The target is a putative chagasin family peptidase inhibitor (I42) from Vitreoscilla.

Target sequence: MKFVNRLAVLTLATVAASQAYAADDAKCPQTMKVGDTFEVSLETNASTGFQWQIHEKTDNVTVVSNRIQSSPSDSNMPLVGVPSQQLWVFKADAAGHAKIQLVYVRSWEADQVAKQWVCQNTITG

Its site combines a helical stretch (A46, S47, T48), strand residues (Q51, Q53, N66, I68) and loop residues (G49, M77 to V80, R106 to W108). The binder is a helical minibinder of 65 residues.

Starting sequence: SAIEEVKQLIREATRVKRKRQRALKKASPENAETLRQKIRKIKKGLFILRLDLEQLEEEARQAQQ

Here is the predicted structure of the unmutated complex.
């Protein structure tokens, strides 16, 4: 086996492709196809009483999951009192205009919106 | 302090939860599910705030040892 073939071909291409697909946690895709999913990760701190909630969502998008992420390696228990990420996964179910609006609120005073995230795009067949 | 701030949030959330629970007793069928969903969201927030309070109080106890 020639060591030149191993070193030149495989190492660099793999690293670049992996990083590109994981780079943007808050990005709204410009378009989607039916069956696509996408993820959004939003900063949250449960100690403040604030939570991300759906304010508006078109019927052609489904919430697949909504969970809090903490440090992946050391967390057998969620850490409270520190910032973490709330991970949302959405799925495109049908073609048409799509809108998702998330608001960062305390549930007992939901008219007091501290932050929002809005995504609008077009789902194609 | 952080402990007193979390206790205040728990008191406020509890007050609103109880107000909505009283309204639920009088609600029409059309409005009742919306009120139940709002109450569930407050209960979720209270559960997390109580865990946070327990952790803060434990840290305070350990700092005194």
């Amino acid at each position: 086996m020639k060591f030149v073939n191993r070193l030149a071909v495989l190492t660099l291409a793999t690293v670049a492709a992996s990083q590109a697909y994981a780079a943007d946690d808050a990005k709204c895709p410009q378009t989607m196809k039916v069956g696509d999913t996408f993820e959004v990760s939003l900063e949250t701190n449960a100690s403040t009483g604030f939570q991300w909630q759906i304010h508006e969502k078109t019927d052609n998008v489904t919430v697949v999951s909504n969970r809090i992420q903490s440090s992946p390696s050391d967390s057998n228990m969620p850490l409270v009192g520190v910032p973490s990420q709330q991970l949302w996964v959405f799925k495109a179910d049908a073609a048409g205009h799509a809108k998702i609006q998330l608001v960062y609120v305390r549930s007992w005073e939901a008219d007091q919106v501290a932050k929002q995230w809005v995504c609008q795009n077009t789902i194609t067949g | 302090s952080a402990i007193e701030e979390v206790k205040q949030l728990i008191r406020e959330a509890t007050r609103v939860k109880r107000k909505r629970q009283r309204a639920l007793k009088k609600a029409s069928p059309e409005n009742a599910e919306t009120l139940r969903q709002k109450i569930r969201k407050i209960k979720k927030g209270l559960f997390i705030l109580r865990l946070d309070l327990e952790q803060l109080e434990e840290e305070a106890r350990q700092a005194q040892q």

Initially, the binder's first helix rests L9, A13 and V16 against the target's W108, while its second helix runs past the target's S107, A46, S47 and V80. All structures and binding outcomes here are computed, not measured. Every mutation is in the binder, and each round is made from and compared with the best design so far.

## Round 1: K41N and I48M

Is the variant with K41N and I48M better, worse or tied?

Prediction: Tied, so the starting design stays.

On the binder's second helix, K41 only grazes the target's Q51, Q53 and S107, while I48 lies against the target's A46. The variant cannot be placed reliably, so its contacts cannot explain the tie.

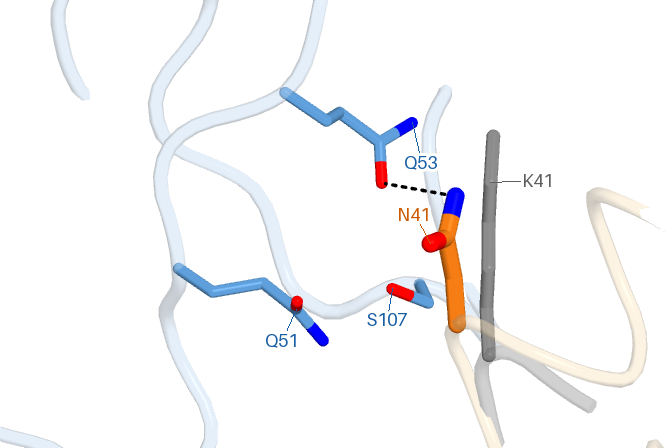
K41N near the target's Q51, Q53 and S107, with the old side chain gray, the new one orange and target residues blue. These views use one predicted model apiece and draw its polar contacts as dashes; the text counts only contacts that most of the models share.

## Round 2: A13P and R20G

Are A13P and R20G tolerated without loss of affinity?

Prediction: No, affinity is lost, and the pair is dropped.

Binder A13 sits against the target's W108, and R20 brushes the target's S107 and W108. The variant's pose is uncertain. Proline and glycine both tend to destabilize helices, so either could disturb the first helix.

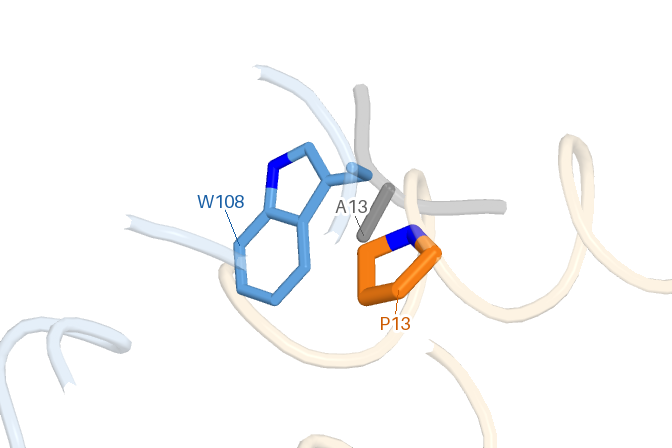
A13P beside the target's W108.

## Round 3: A13I and D52S

Is binding lower or higher after A13I and D52S?

Prediction: Lower, so neither is kept.

Binder D52 hydrogen-bonds to the target's S47 and G81 backbone and touches its V80. Serine is shorter and uncharged, while isoleucine adds bulk at position 13, facing the target's W108. With no dependable pose, the loss cannot be assigned to either mutation.

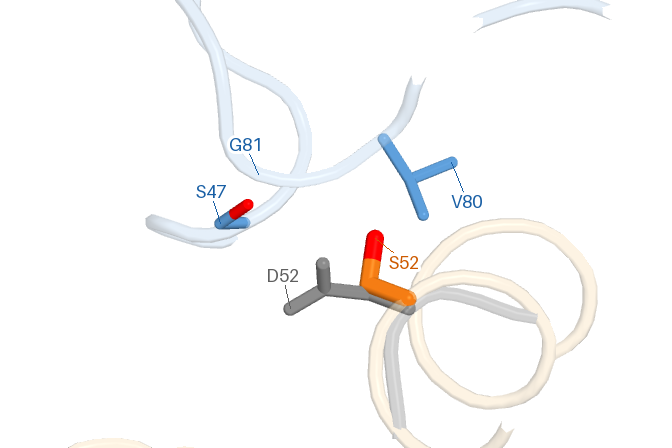
D52S near the target's S47, V80 and G81, with the variant laid onto the earlier pose.

## Round 4: K41L and L51H

Does the variant with K41L and L51H bind better than the best design so far?

Prediction: Yes, it binds better, and both mutations carry forward.

Where lysine made only glancing contact, binder L41 hydrogen-bonds through its backbone to the target's Q51 and S107. The binder's I42 backbone also bonds to that serine. Binder L51 grazed the target's V80, and H51 has no consistent partner here. The second helix may sit more snugly, though neither mutation is tested alone.

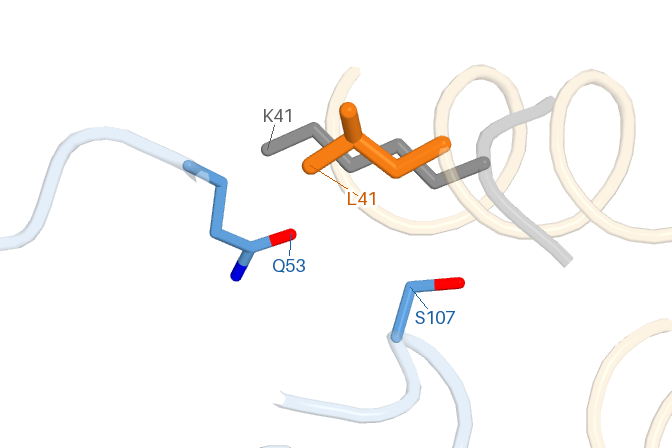
K41L beside the target's Q53 and S107.

## Round 5: D52A

Would D52A count as an affinity-maturing change?

Prediction: Yes, affinity rises greatly, and A52 is kept.

Alanine gives up the aspartate's hydrogen bond to the target's S47 but still rests against that residue. Binder L49 gains contact with the target's G49. Partly burying a carboxylate may cost more than its hydrogen bond repays, whereas alanine is small, uncharged and favors a helix.

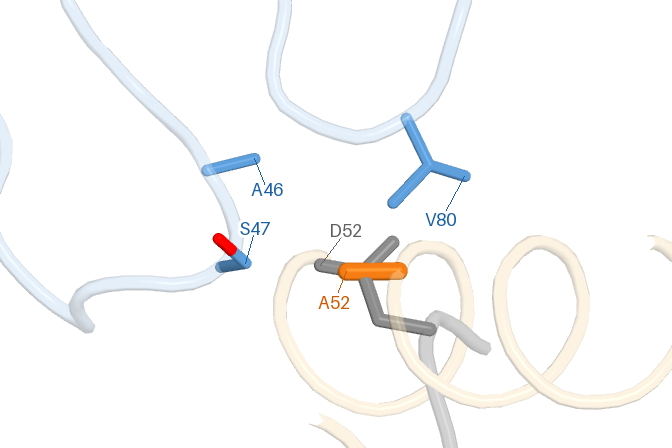
D52A among the target's A46, S47 and V80.

## Round 6: L41V

Which tag fits L41V: better, worse or tie?

Prediction: Worse, by a wide margin, so L41 stays.

Binder V41 touches the target's S107, but the backbone bonds from position 41 to the target's Q51 and S107 disappear, as does that from binder I42. Valine branches next to the backbone and suits helices less well than leucine, which may unsettle this segment.

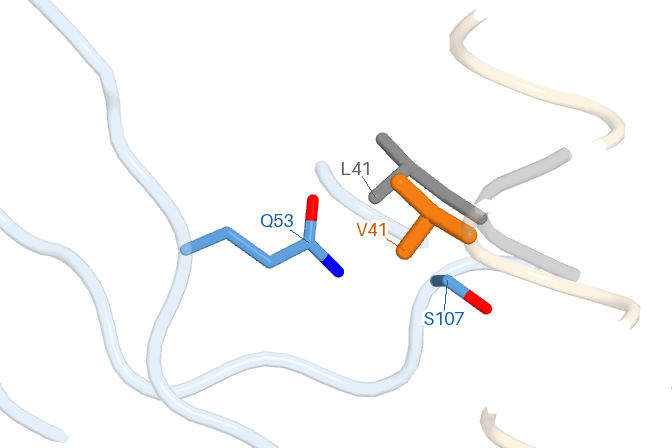
L41V beside the target's Q53 and S107.

## Round 7: G45S and E59Q

Can the binder take G45S and E59Q without losing affinity?

Prediction: Yes, and affinity even improves, so both carry forward.

Binder G45 hardly reached the target's Q51. Serine hydrogen-bonds to the target's Q51 and S107 and nestles against its W108. Meanwhile, Q59 loses the glutamate's bond to the target's V80 backbone, and binder I42 loses its backbone bond to the target's S107. The new hydroxyl is the likelier source of the gain, but the pairing leaves that unproven.

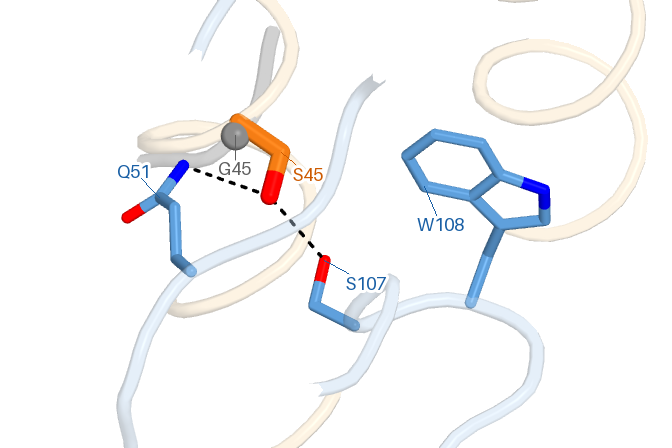
G45S among the target's Q51, S107 and W108.

## Round 8: A13D and K44E

Do A13D and K44E leave binding lower or higher?

Prediction: Much lower, and both are discarded.

Binder A13 meets the target's W108, while K44 skims the target's Q51 and N66. No trustworthy pose emerges for the variant. A carboxylate would be a poor partner for the tryptophan ring, although the charge reversal at position 44 could also contribute.

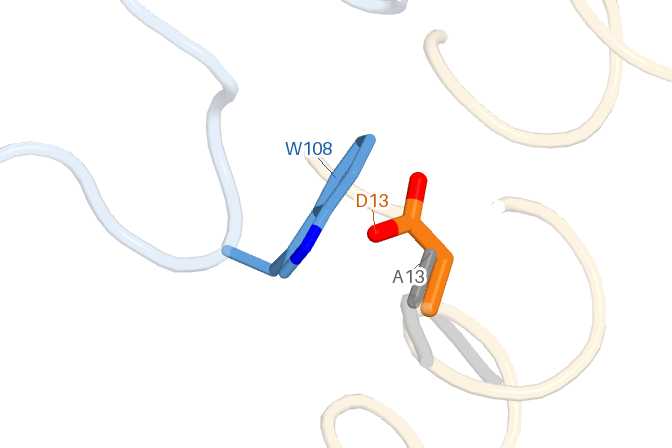
A13D beside the target's W108, with the variant laid onto the earlier pose.

## Round 9: Q55W

Agree or disagree: is the Q55W variant the better binder?

Prediction: Disagree; it is about equal, and Q55 stays.

Binder Q55 hydrogen-bonds to the backbone of the target's P78 and V80 and lies along its L79 and V80. Tryptophan instead leans on the target's V80 and G81. Binder H51 gains contact with that valine as L56 loses it. Added packing seems roughly to offset the lost polar bonds.

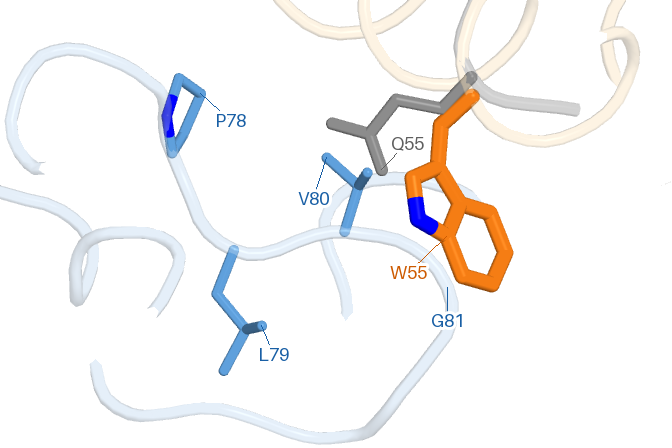
Q55W beside the target's P78, L79, V80 and G81.

## Round 10: S45T

Does S45T mature affinity?

Prediction: No, it erodes affinity, so S45 remains.

Like serine, binder T45 bonds to the target's Q51 and touches its W108. It adds contact with the target's G49 but loses the bond to S107. The extra methyl group may keep the hydroxyl from reaching both partners.

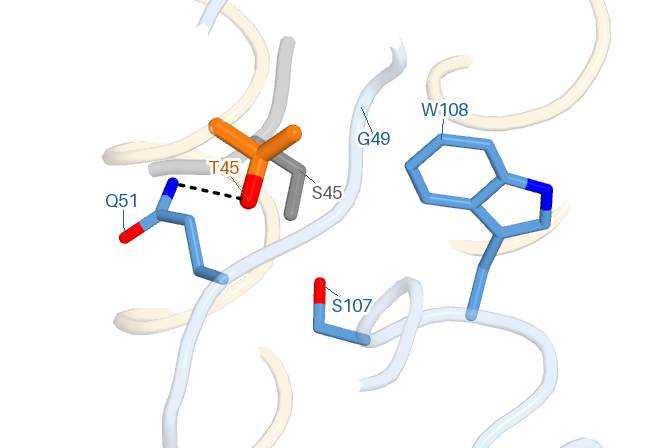
S45T among the target's G49, Q51, S107 and W108.

## Round 11: L41Q and S45D

Do L41Q and S45D make the design better, worse or no different?

Prediction: Far worse, and neither is kept.

Binder Q41 touches the target's S107 without the backbone bond that L41 made. Binder D45 retains contact with the target's S107 and W108 but loses the bond to its Q51. Either loss could matter, as could placing a charge against the tryptophan.

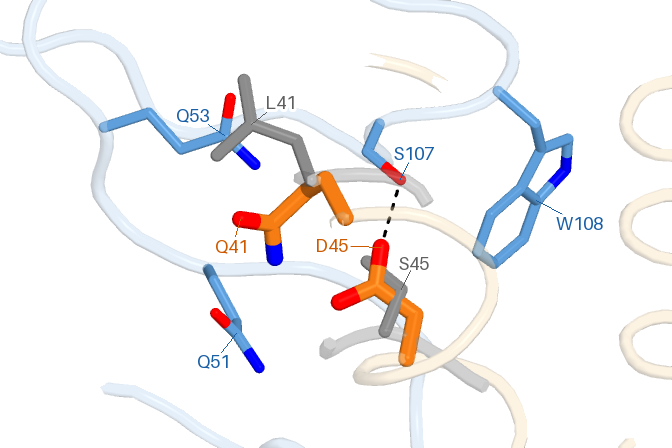
S45D and L41Q near the target's Q51, Q53, S107 and W108.

## Round 12: I42L

Is affinity preserved with I42L?

Prediction: No, affinity falls, so I42 stays.

Binder I42 fits against the target's S107 and W108, whereas leucine reaches only the tryptophan. A new bond from binder R20 to the target's S107 backbone apparently does not compensate. These side chains are isomers, which suggests that shape matters here.

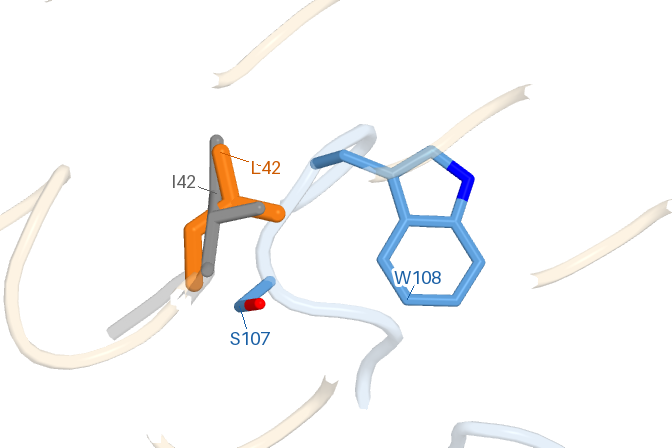
I42L beside the target's S107 and W108.

## Round 13: L41K and K44N

Does binding go down or up with L41K and K44N?

Prediction: Neither; it is essentially the same, and the pair is not adopted.

Binder K41 keeps the backbone bond to the target's S107, and N44 turns the lysine's faint contact with the target's Q51 into a hydrogen bond. Leucine thus seems replaceable at position 41, although N44 could be masking a cost.

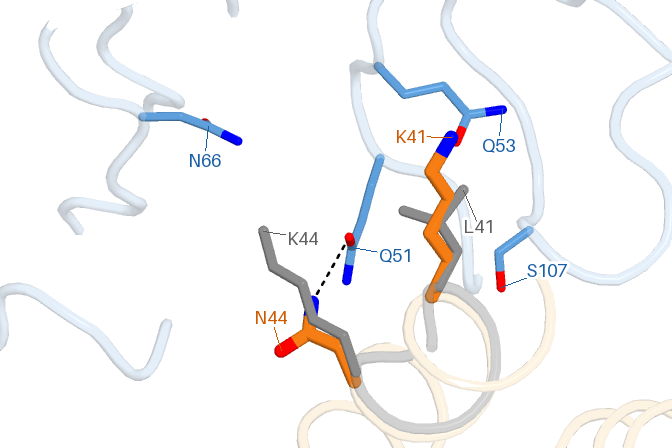
L41K and K44N near the target's Q51, Q53, N66 and S107.

## Round 14: A13V and R20Y

Does the variant with A13V and R20Y outdo the best design so far?

Prediction: No, it binds far worse and is set aside.

Binder V13 still meets the target's W108, but binder L9 no longer does. Y20 lacks even the arginine's light contact with the target's S107 and W108. Valine may wedge the first helix away from the ring, though its effect cannot be separated from tyrosine's.

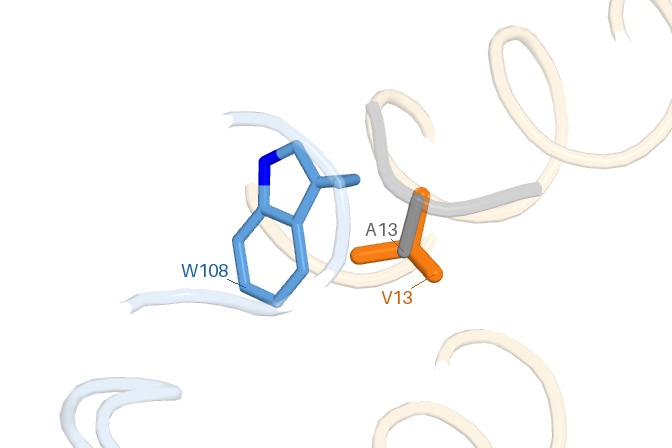
A13V beside the target's W108.

## Round 15: A13N and I42V

Are A13N and I42V affinity-maturing mutations?

Prediction: No, affinity drops sharply, and both are discarded.

Binder A13 and I42 both rest on the target's W108. The variant's position is unresolved, but adding a polar amide at one and trimming the other could plausibly spoil the nonpolar fit around the ring.

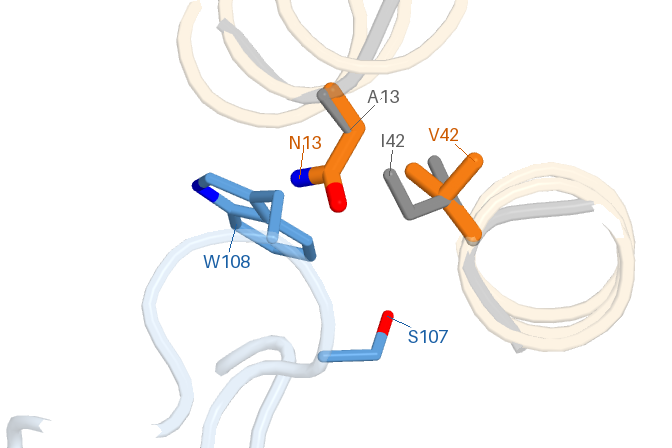
I42V and A13N near the target's S107 and W108, with the variant laid onto the earlier pose.

## Round 16: E12D

Is E12D better, worse or a tie?

Prediction: A tie, so E12 remains.

Either acid on the binder's first helix only brushes the target's W108, which suggests a peripheral position. Binder L49 loses contact with the target's S47 at no evident cost.

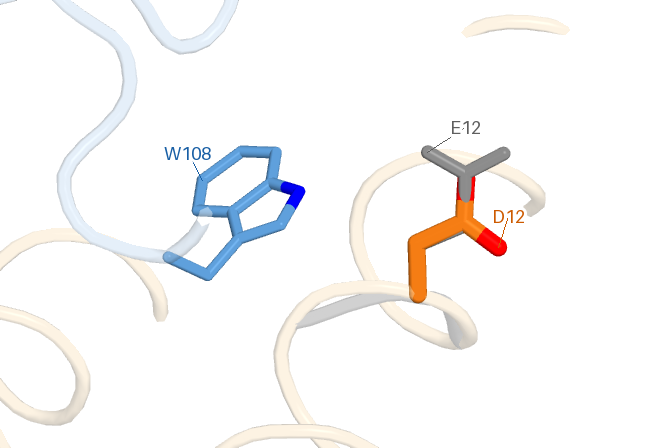
E12D near the target's W108.

## What this target wants

The best design overall comes from round 7. It carries K41L, G45S, L51H, D52A and E59Q, has a confidently modelled interface, and is predicted to bind far better than the start.

Final sequence: SAIEEVKQLIREATRVKRKRQRALKKASPENAETLRQKIRLIKKSLFILRHALEQLEEQARQAQQ

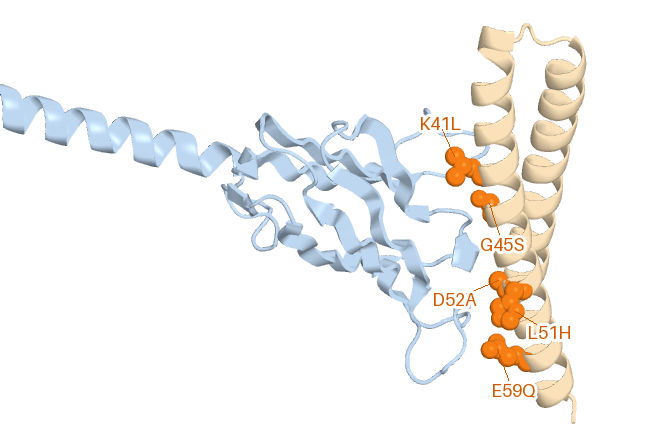
The final complex, with the target pale blue, the binder pale orange and side chains that differ from the start as orange spheres.

The predictions favor a close, mostly nonpolar fit around the target's W108, supplied by binder L9, A13, V16, I42 and L49. Isoleucine is preferred to leucine at 42. Every variant replacing A13 fares worse, though each also carries another mutation.

Beside the target's Q51 and S107, they favor serine at binder position 45 and a residue at 41 that preserves the backbone bond to S107, such as leucine. Against the target's S47, small, uncharged A52 gives the clearest predicted gain from a single mutation. Binder I48 covers the target's A46, while H51, Q55 and L56 meet its M77 to V80 loop, where tryptophan serves about as well at 55.

The predictions argue against aspartate at binder position 52, valine at 41 and threonine at 45 and, more tentatively, against bulk or polarity at 13 and charge at 45.